The target is a glutathione peroxidase from Microbacteriaceae, or possibly one domain of it. The site in question is made almost entirely of loops, which present methionines, aromatic rings and prolines alongside a few polar and charged side chains.

Target sequence: MLINNSLTMLDGSKKNVHDFSGGLLMVVNVASRCGLSPQYETLEAMQKKYSSRGFTVLGVPSGTFMQELKSNDDISDYCSTTWGVTFPMLEKADVNGRKRHPLYKELVKTKDGMGLAGPVMWNFEKFLVAPDGKIMRFRPQTKPDSEEIIAAIEANLPR

The starting design is a helical minibinder of 64 residues: MTAKEILEKLARTGEITADGMMQILIELKQAQKDGDKEQLEIIKEGLIRANNPVVYNIYEEELQ

Predicted starting complex, target first:
Amino acid sequence: MLINNSLTMLDGSKKNVHDFSGGLLMVVNVASRCGLSPQYETLEAMQKKYSSRGFTVLGVPSGTFMQELKSNDDISDYCSTTWGVTFPMLEKADVNGRKRHPLYKELVKTKDGMGLAGPVMWNFEKFLVAPDGKIMRFRPQTKPDSEEIIAAIEANLPR
Amino acid sequence: MTAKEILEKLARTGEITADGMMQILIELKQAQKDGDKEQLEIIKEGLIRANNPVVYNIYEEELQ
């Protein structure tokens, strides 16, 4: 179970981590200027496909890998106009290092499918947080609609 | 490509991919598991020679 940290969203609104409890949550660090940024489109498609079954994508814009826009407004404009993103997004945050968002202090303890925990390795790393509190980790090159991720979503949707 | 080769390319070109980042992590963790101090030193030296703070900082905690 994740700690119930407060969250500031990209639009300035306030939420808590546990506002997403009871569903299946995919937390993904994202960046506008990354070669993997087409994954935004795939993430939005997955959100639409599974939202009625309790699945939510939570995007975390991050400059940690030096490929994000400077302001929250520019990030918001980019995501909506370029990729049609409608899933919730946090305000820009760090995902590695001493100043990382508290959410990532917990998430990085999760082992991936090869048994490797540790820092976020690039943009578009995915953490799937199940309703029972189990966390699964998928590395940046694993596409959001890969067989591996779809199987994990189907196995962990509420009910 | 091996972690050594990836780091040498990073030093030469400034280019690295997400797959390259993962390969370095895989080899680093395997070397730690095996107690392979020579491999750990190769990776550490490669990171230093590549002189890329973004990449170095990712592995800094893992090397400690």

Two of its helices meet the target. From helix 2, Ala18, Met21, Met22 and Leu25 gather around the target's Met121 and Trp122, while Ile26 and Lys29 reach the target's Met114 and Leu116. From helix 4, Val54, Ile58, Tyr59 and Glu62 together cover the target's Phe65, Met66, Pro119 and Met121.

Nothing here has been assayed: the structures and every effect on binding are a model's predictions. Each design is made from the best one so far, called the incumbent.

Design 1 changes aspartate 19 to phenylalanine and methionine 22 to leucine, both in helix 2. The pair renders the binder less potent in predicted binding. In the incumbent, Asp19 grazes the target's Gln141 and Met22 rests against the target's Met121 and Arg139, but the variant cannot be placed with confidence. A bulky ring may suit the polar glutamine poorly, or leucine may lack methionine's reach; the two edits cannot be separated.

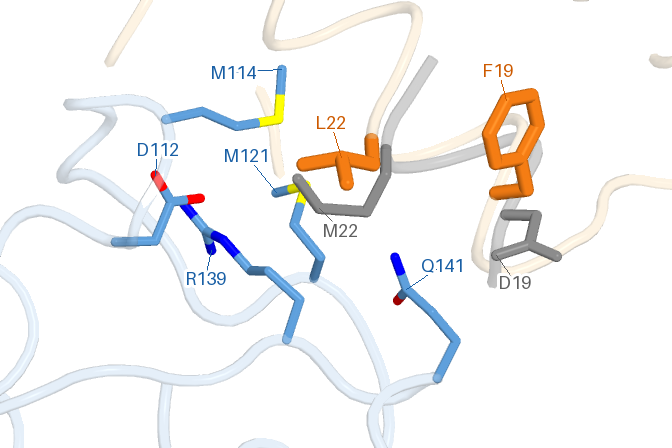
Aspartate 19 to phenylalanine and methionine 22 to leucine near the target's Met121, Arg139 and Gln141, with old side chains gray, new ones orange and target residues blue. The close-ups each come from a single predicted structure, whose polar contacts are dashed; the discussion ignores those that don't recur across predictions.

Design 2 changes glutamate 61 to isoleucine in helix 4. What this produces is weaker predicted binding. Glu61 only brushes the target's Arg100, yet without it no reliable pose emerges. An acid near an arginine may offer an attraction that a hydrocarbon cannot.

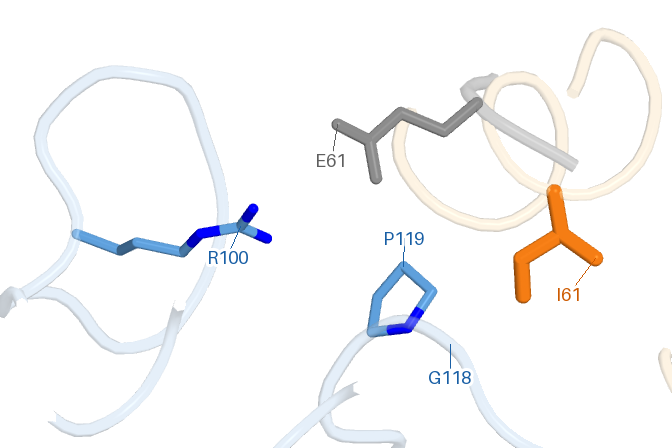
Glutamate 61 to isoleucine, beside the target's Arg100, Gly118 and Pro119.

Design 3 changes tyrosine 59 to isoleucine, also in helix 4. Against the incumbent, it is predicted to lose heavily on binding. Tyr59 lies against the target's Met121, whereas the variant finds no convincing placement. Isoleucine, shorter and branched close to the backbone, may be the wrong shape to fill that space.

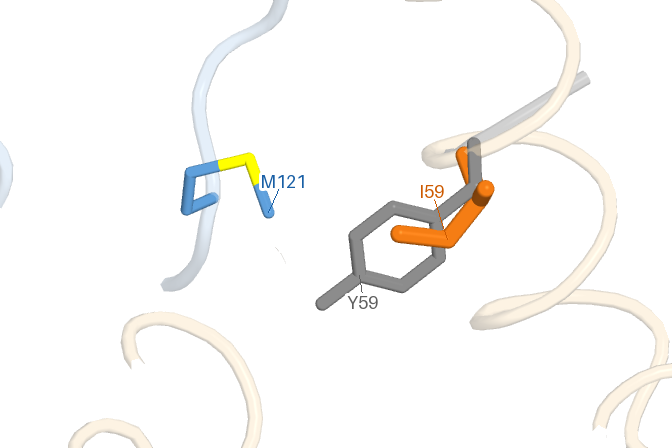
Tyrosine 59 to isoleucine, laid onto the earlier design's pose beside the target's Met121.

Design 4 changes leucine 25 to tyrosine in helix 2. In the model, this renders the binder far more potent at binding the target. Leu25 touches only the target's Met121. Tyr25 keeps that contact, spreads over the target's Leu116, Ala117 and Pro119, and hydrogen-bonds to the backbone of Ala117. A broad, flat ring seems to suit this loop, even though the binder's Glu62 slips off Pro119. This design becomes the incumbent.

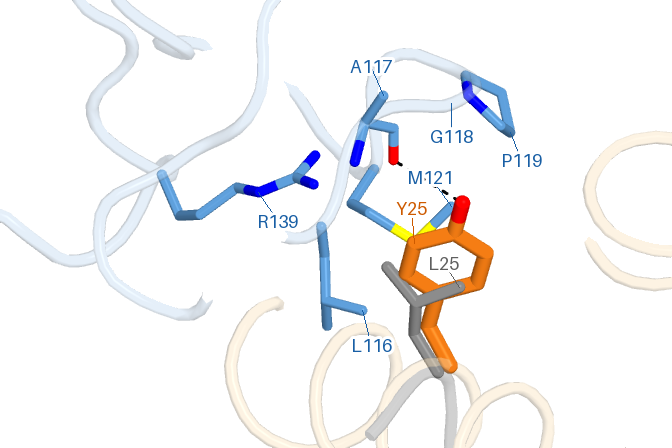
Leucine 25 to tyrosine, with the target's Leu116, Ala117, Pro119 and Met121.

Design 5 changes isoleucine 48 to lysine in helix 3 and tyrosine 59 to methionine in helix 4. What they produce is tighter predicted binding. Position 48 has no lasting contact with the target in either form. Met59 touches the target's Met121 more lightly than tyrosine does, and the binder's Glu62 returns to the target's Pro119. Flexible methionine may fit where isoleucine did not, but the contacts do not clearly explain the gain, and neither edit can claim it alone. Both pass into the new incumbent.

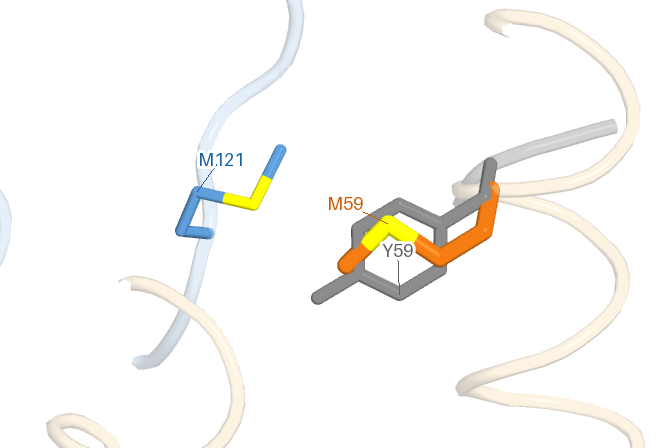
Tyrosine 59 to methionine, next to the target's Met121.

Design 6 changes tyrosine 25 to phenylalanine. Against the incumbent, it likely ties on predicted binding. Phe25 stays against the target's Leu116 and Met121 but gives up Pro119 and, lacking a hydroxyl, the hydrogen bond to Ala117. This suggests that the ring matters more than the bond.

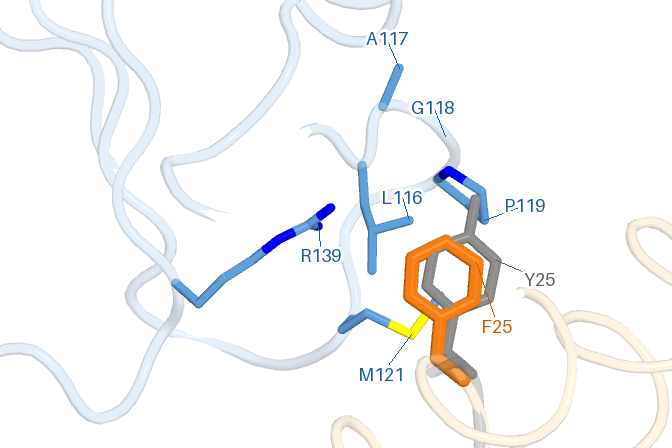
Tyrosine 25 to phenylalanine, with the target's Leu116, Ala117, Pro119 and Met121.

Design 7 changes isoleucine 58 to proline in helix 4, which is predicted to render the binder far less potent at binding. Ile58 sits among the target's Phe65, Pro119 and Met121; with proline, no dependable pose is found. Proline cannot donate a backbone hydrogen bond, so it probably distorts the helix as well as changing the packing.

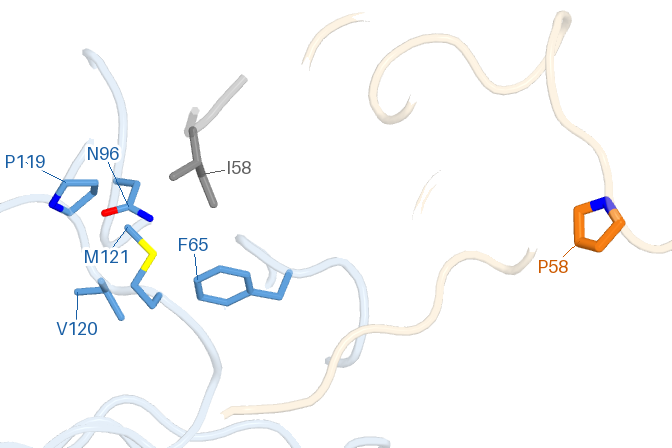
Isoleucine 58 to proline, laid onto the earlier design's pose near the target's Phe65, Pro119 and Met121.

Design 8 changes aspartate 19 to glutamate and glutamate 62 to isoleucine. What the pair produces is essentially unaltered binding in the model. Glu19 still touches the target's Gln141 but lacks the hydrogen bond Asp19 makes to it in the incumbent, and the binder's Ala18 loses touch with that glutamine. Ile62 leans on the target's Pro119 as glutamate does, so a charge seems unnecessary there. Neither edit is kept.

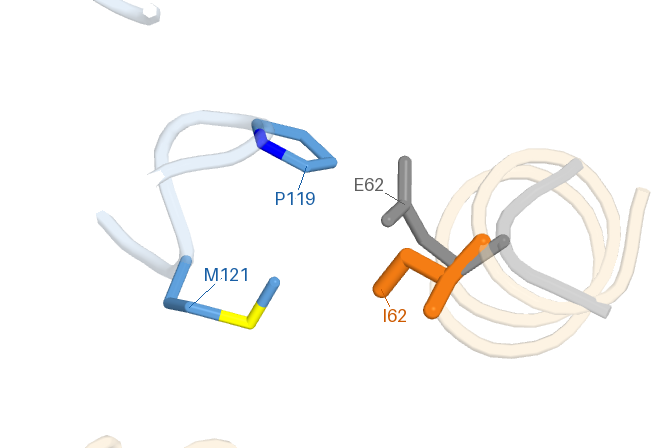
Glutamate 62 to isoleucine, beside the target's Pro119 and Met121.

Design 9 changes glutamate 62 to tyrosine. Against the incumbent, it likely loses on predicted binding. Both side chains meet the target's Pro119. The binder's Ala18 parts from the target's Gln141, but that also happens in the preceding tie, so the contacts do not explain the loss. The ring may simply be too bulky for this end of helix 4.

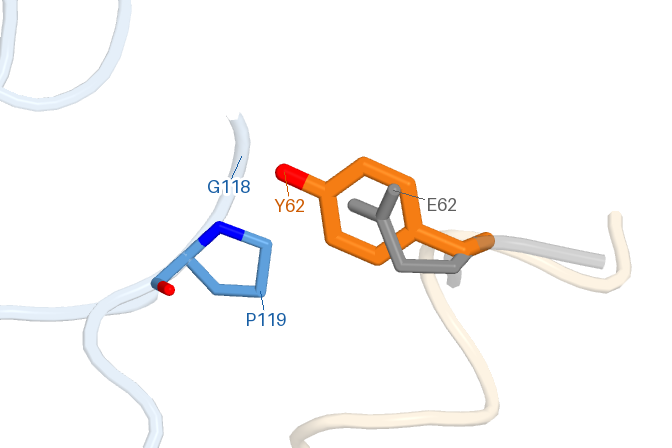
Glutamate 62 to tyrosine, beside the target's Gly118 and Pro119.

Design 10 changes alanine 18 to methionine and methionine 21 to tyrosine in helix 2. Together they render the binder far less potent in computed binding. Met18 keeps alanine's partners, the target's Trp122, Pro140 and Gln141, while Tyr21 adds the target's Phe65 and Met121 to the contact with Trp122. However, the whole pose shifts. The binder's Glu61 gains a salt bridge with the target's Arg100, but its Asp19, Met22 and Tyr25 respectively lose the target's Gln141, Arg139 and the hydrogen bond to Ala117. Extra bulk at one or both positions probably pushes the binder out of its seat.

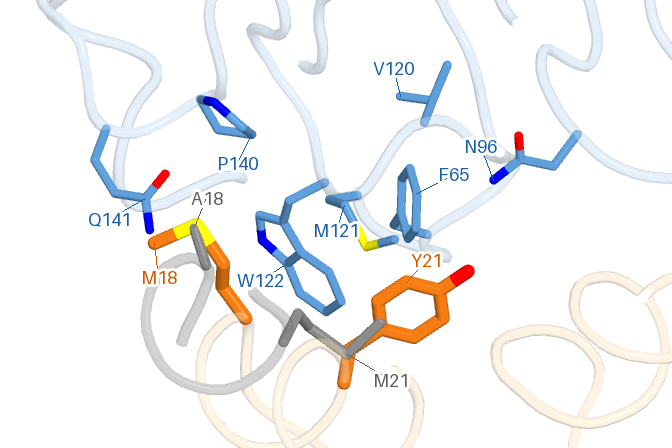
Alanine 18 to methionine and methionine 21 to tyrosine, with the target's Phe65, Met121, Trp122, Pro140 and Gln141.

Design 11 changes methionine 22 to glycine. What this produces is much weaker predicted binding. Met22 spans the target's Met121 and Arg139, and without it the binder's position is uncertain. Glycine removes the side chain and tends to loosen helices, and either effect could contribute.

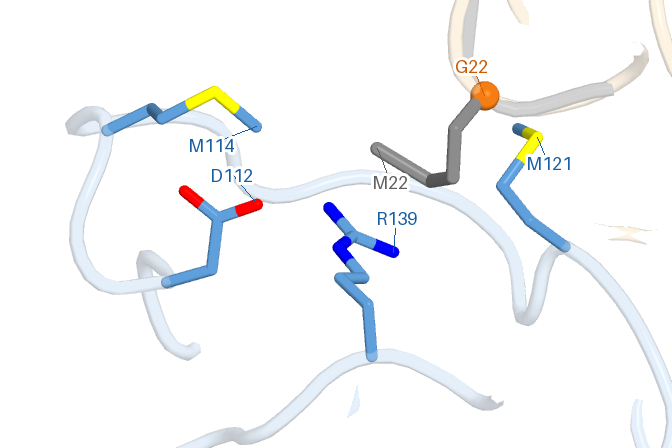
Methionine 22 to glycine, laid onto the earlier design's pose near the target's Met114, Met121 and Arg139.

Design 12 changes tyrosine 25 to methionine and valine 54 to tryptophan. Against the incumbent, it is expected to lose on binding by a wide margin. Tyr25 covers the target's loop from Leu116 to Met121, and Val54, in helix 4, nestles against the target's Phe65 and Met66. The variant has no trustworthy pose. Loss of the ring, crowding by tryptophan or both could be responsible.

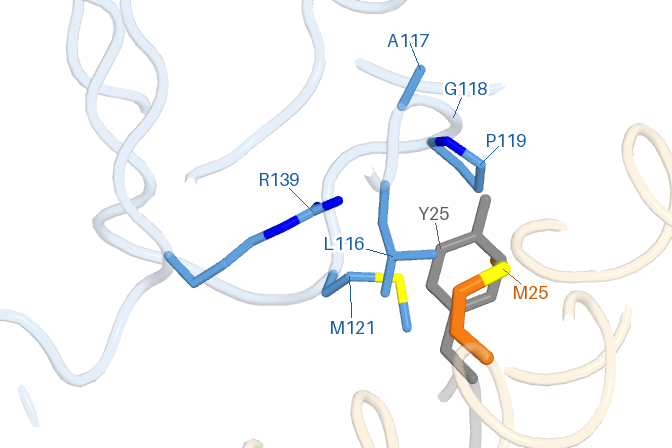
Tyrosine 25 to methionine, with the target's Leu116, Ala117, Pro119 and Met121.

Design 13 changes isoleucine 58 to lysine, rendering the binder far less potent in predicted binding. The model can no longer settle on a placement. Ile58's partners on the target, Phe65, Pro119 and Met121, are all nonpolar, and burying a long, charged side chain among them is probably costly.

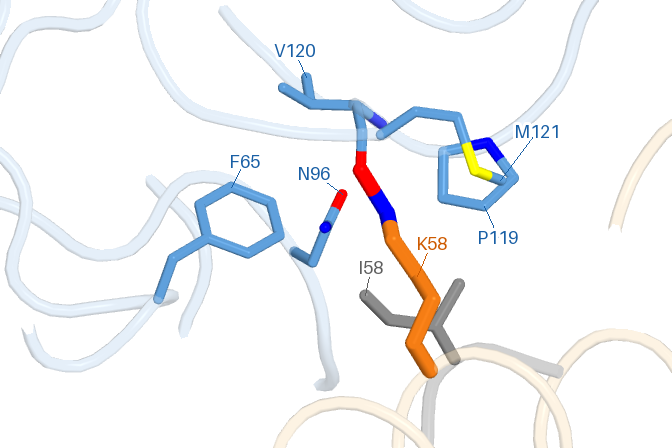
Isoleucine 58 to lysine, near the target's Phe65, Pro119 and Met121.

Design 14 changes tyrosine 25 to histidine and glutamate 62 to leucine. What they produce is about the same predicted binding. His25 loses the target's Pro119 but keeps Leu116, Met121 and the hydrogen bond to Ala117. Leu62 holds Pro119 and adds Met121, while the binder's Glu61 gains Pro119 and a salt bridge with the target's Arg100. Another flat ring appears acceptable at position 25, although the edits could be offsetting each other. The incumbent stays.

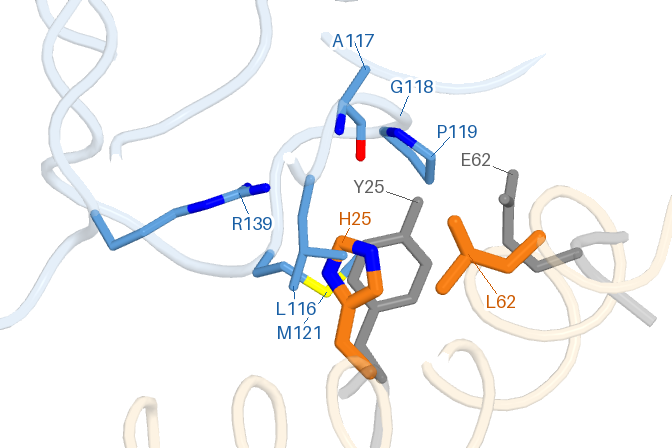
Tyrosine 25 to histidine and glutamate 62 to leucine, with the target's Leu116, Ala117, Pro119 and Met121.

Design 15 changes tyrosine 25 back to leucine. Against the incumbent, it likely loses on modelled binding. Leu25 reaches the target's Leu116 and Met121 but not Pro119 or the Ala117 backbone, and the binder's Ile58 also loses Pro119. Phenylalanine ties with the same partners as this leucine, so the difference plausibly lies in how a flat ring fits against them.

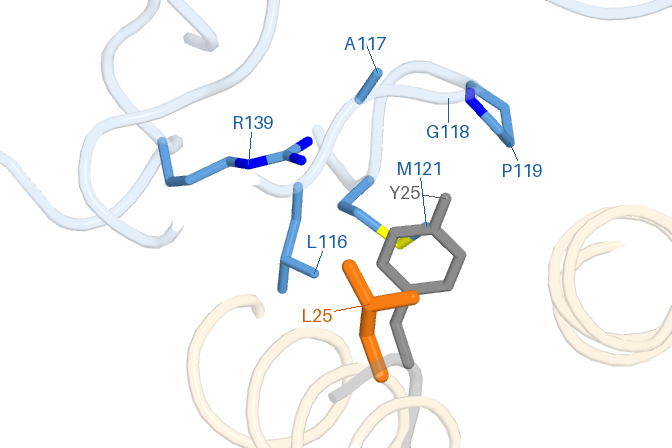
Tyrosine 25 to leucine, with the target's Leu116, Ala117, Pro119 and Met121.

Design 16 changes tyrosine 25 to lysine. This is predicted to render the binder far less potent at binding. Tyrosine's hold on the target's Leu116, Pro119 and Met121 gives way to an uncertain pose. A flexible, charged chain is probably a poor match for that greasy patch, and the target's nearby Arg139 may repel it.

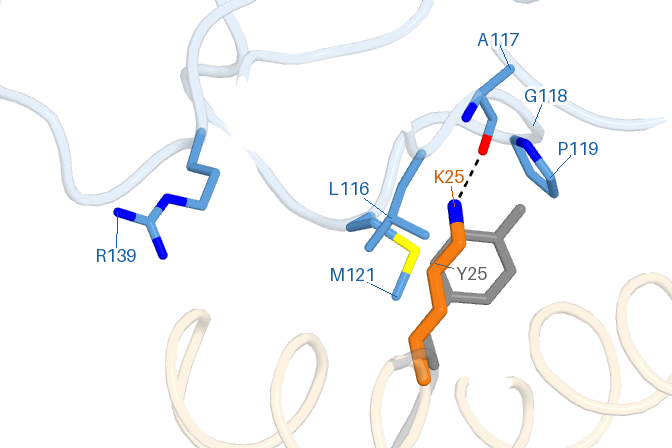
Tyrosine 25 to lysine, with the target's Leu116, Pro119, Met121 and Arg139.

Design 17 changes aspartate 19 to glutamate and tyrosine 25 to phenylalanine. What results is largely unaltered predicted binding. Glu19 stays on the target's Gln141, which the binder's Ala18 leaves, and Phe25 stays on the target's Leu116 and Met121. The hydrogen bonds to Gln141 and Ala117 both disappear, which suggests that neither is essential. The incumbent is unchanged.

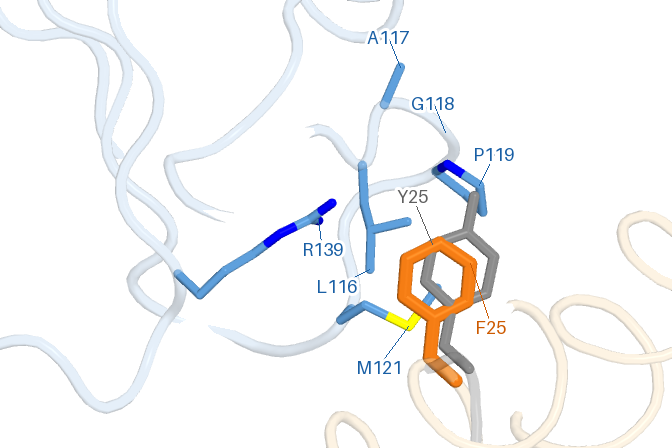
Tyrosine 25 to phenylalanine, near the target's Leu116, Ala117 and Met121.

Design 18 changes isoleucine 58 to threonine. Against the incumbent, it likely wins on predicted binding. Thr58 keeps the target's Pro119 and Met121 and lets go of Phe65. Meanwhile the binder's Val54 gains the target's Trp122, and its Glu61 forms a salt bridge with the target's Arg100. Threonine is branched like isoleucine but smaller, with neither lysine's charge nor proline's backbone constraint, so it may let helix 4 settle closer. The salt bridge is unlikely to be the whole explanation, since it also appears in a tie and a heavy loss. The edit is kept.

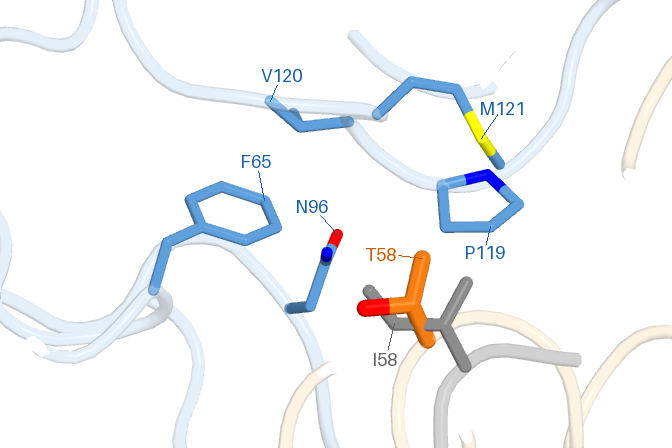
Isoleucine 58 to threonine, near the target's Phe65, Pro119 and Met121.

Design 18 is the best overall, with a confidently modelled interface and far better predicted binding than the start. It carries leucine 25 to tyrosine, isoleucine 48 to lysine, isoleucine 58 to threonine and tyrosine 59 to methionine.

Final sequence: MTAKEILEKLARTGEITADGMMQIYIELKQAQKDGDKEQLEIIKEGLKRANNPVVYNTMEEELQ

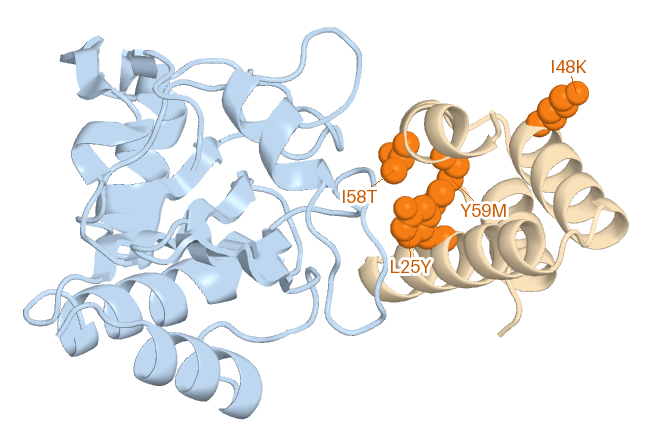
The whole final complex, with the target pale blue, the binder pale orange and the side chains that differ from the start as orange spheres.

The predictions favor a binder that surrounds the target's Met121 with uncharged side chains from two helices. The clearest preference is for an aromatic ring at binder position 25, against the target's Leu116 and Met121. Tyrosine and phenylalanine serve about equally, and histidine may too, while leucine does worse and lysine much worse. Elsewhere in helix 2, they favor keeping the long Met22 and avoiding combined bulk at positions 18 and 21, which face the target's Trp122.

In helix 4, the predictions favor a small, neutral side chain at 58, with threonine ahead of isoleucine and both far ahead of proline or lysine. They support methionine or tyrosine over isoleucine at 59, and glutamate over isoleucine at 61, opposite the target's Arg100. Valine remains the safer choice at 54, though tryptophan is never tested there alone. Positions 19 and 62 look more forgiving: either acid serves at 19, and glutamate or an aliphatic side chain serves at 62, where tyrosine is best avoided.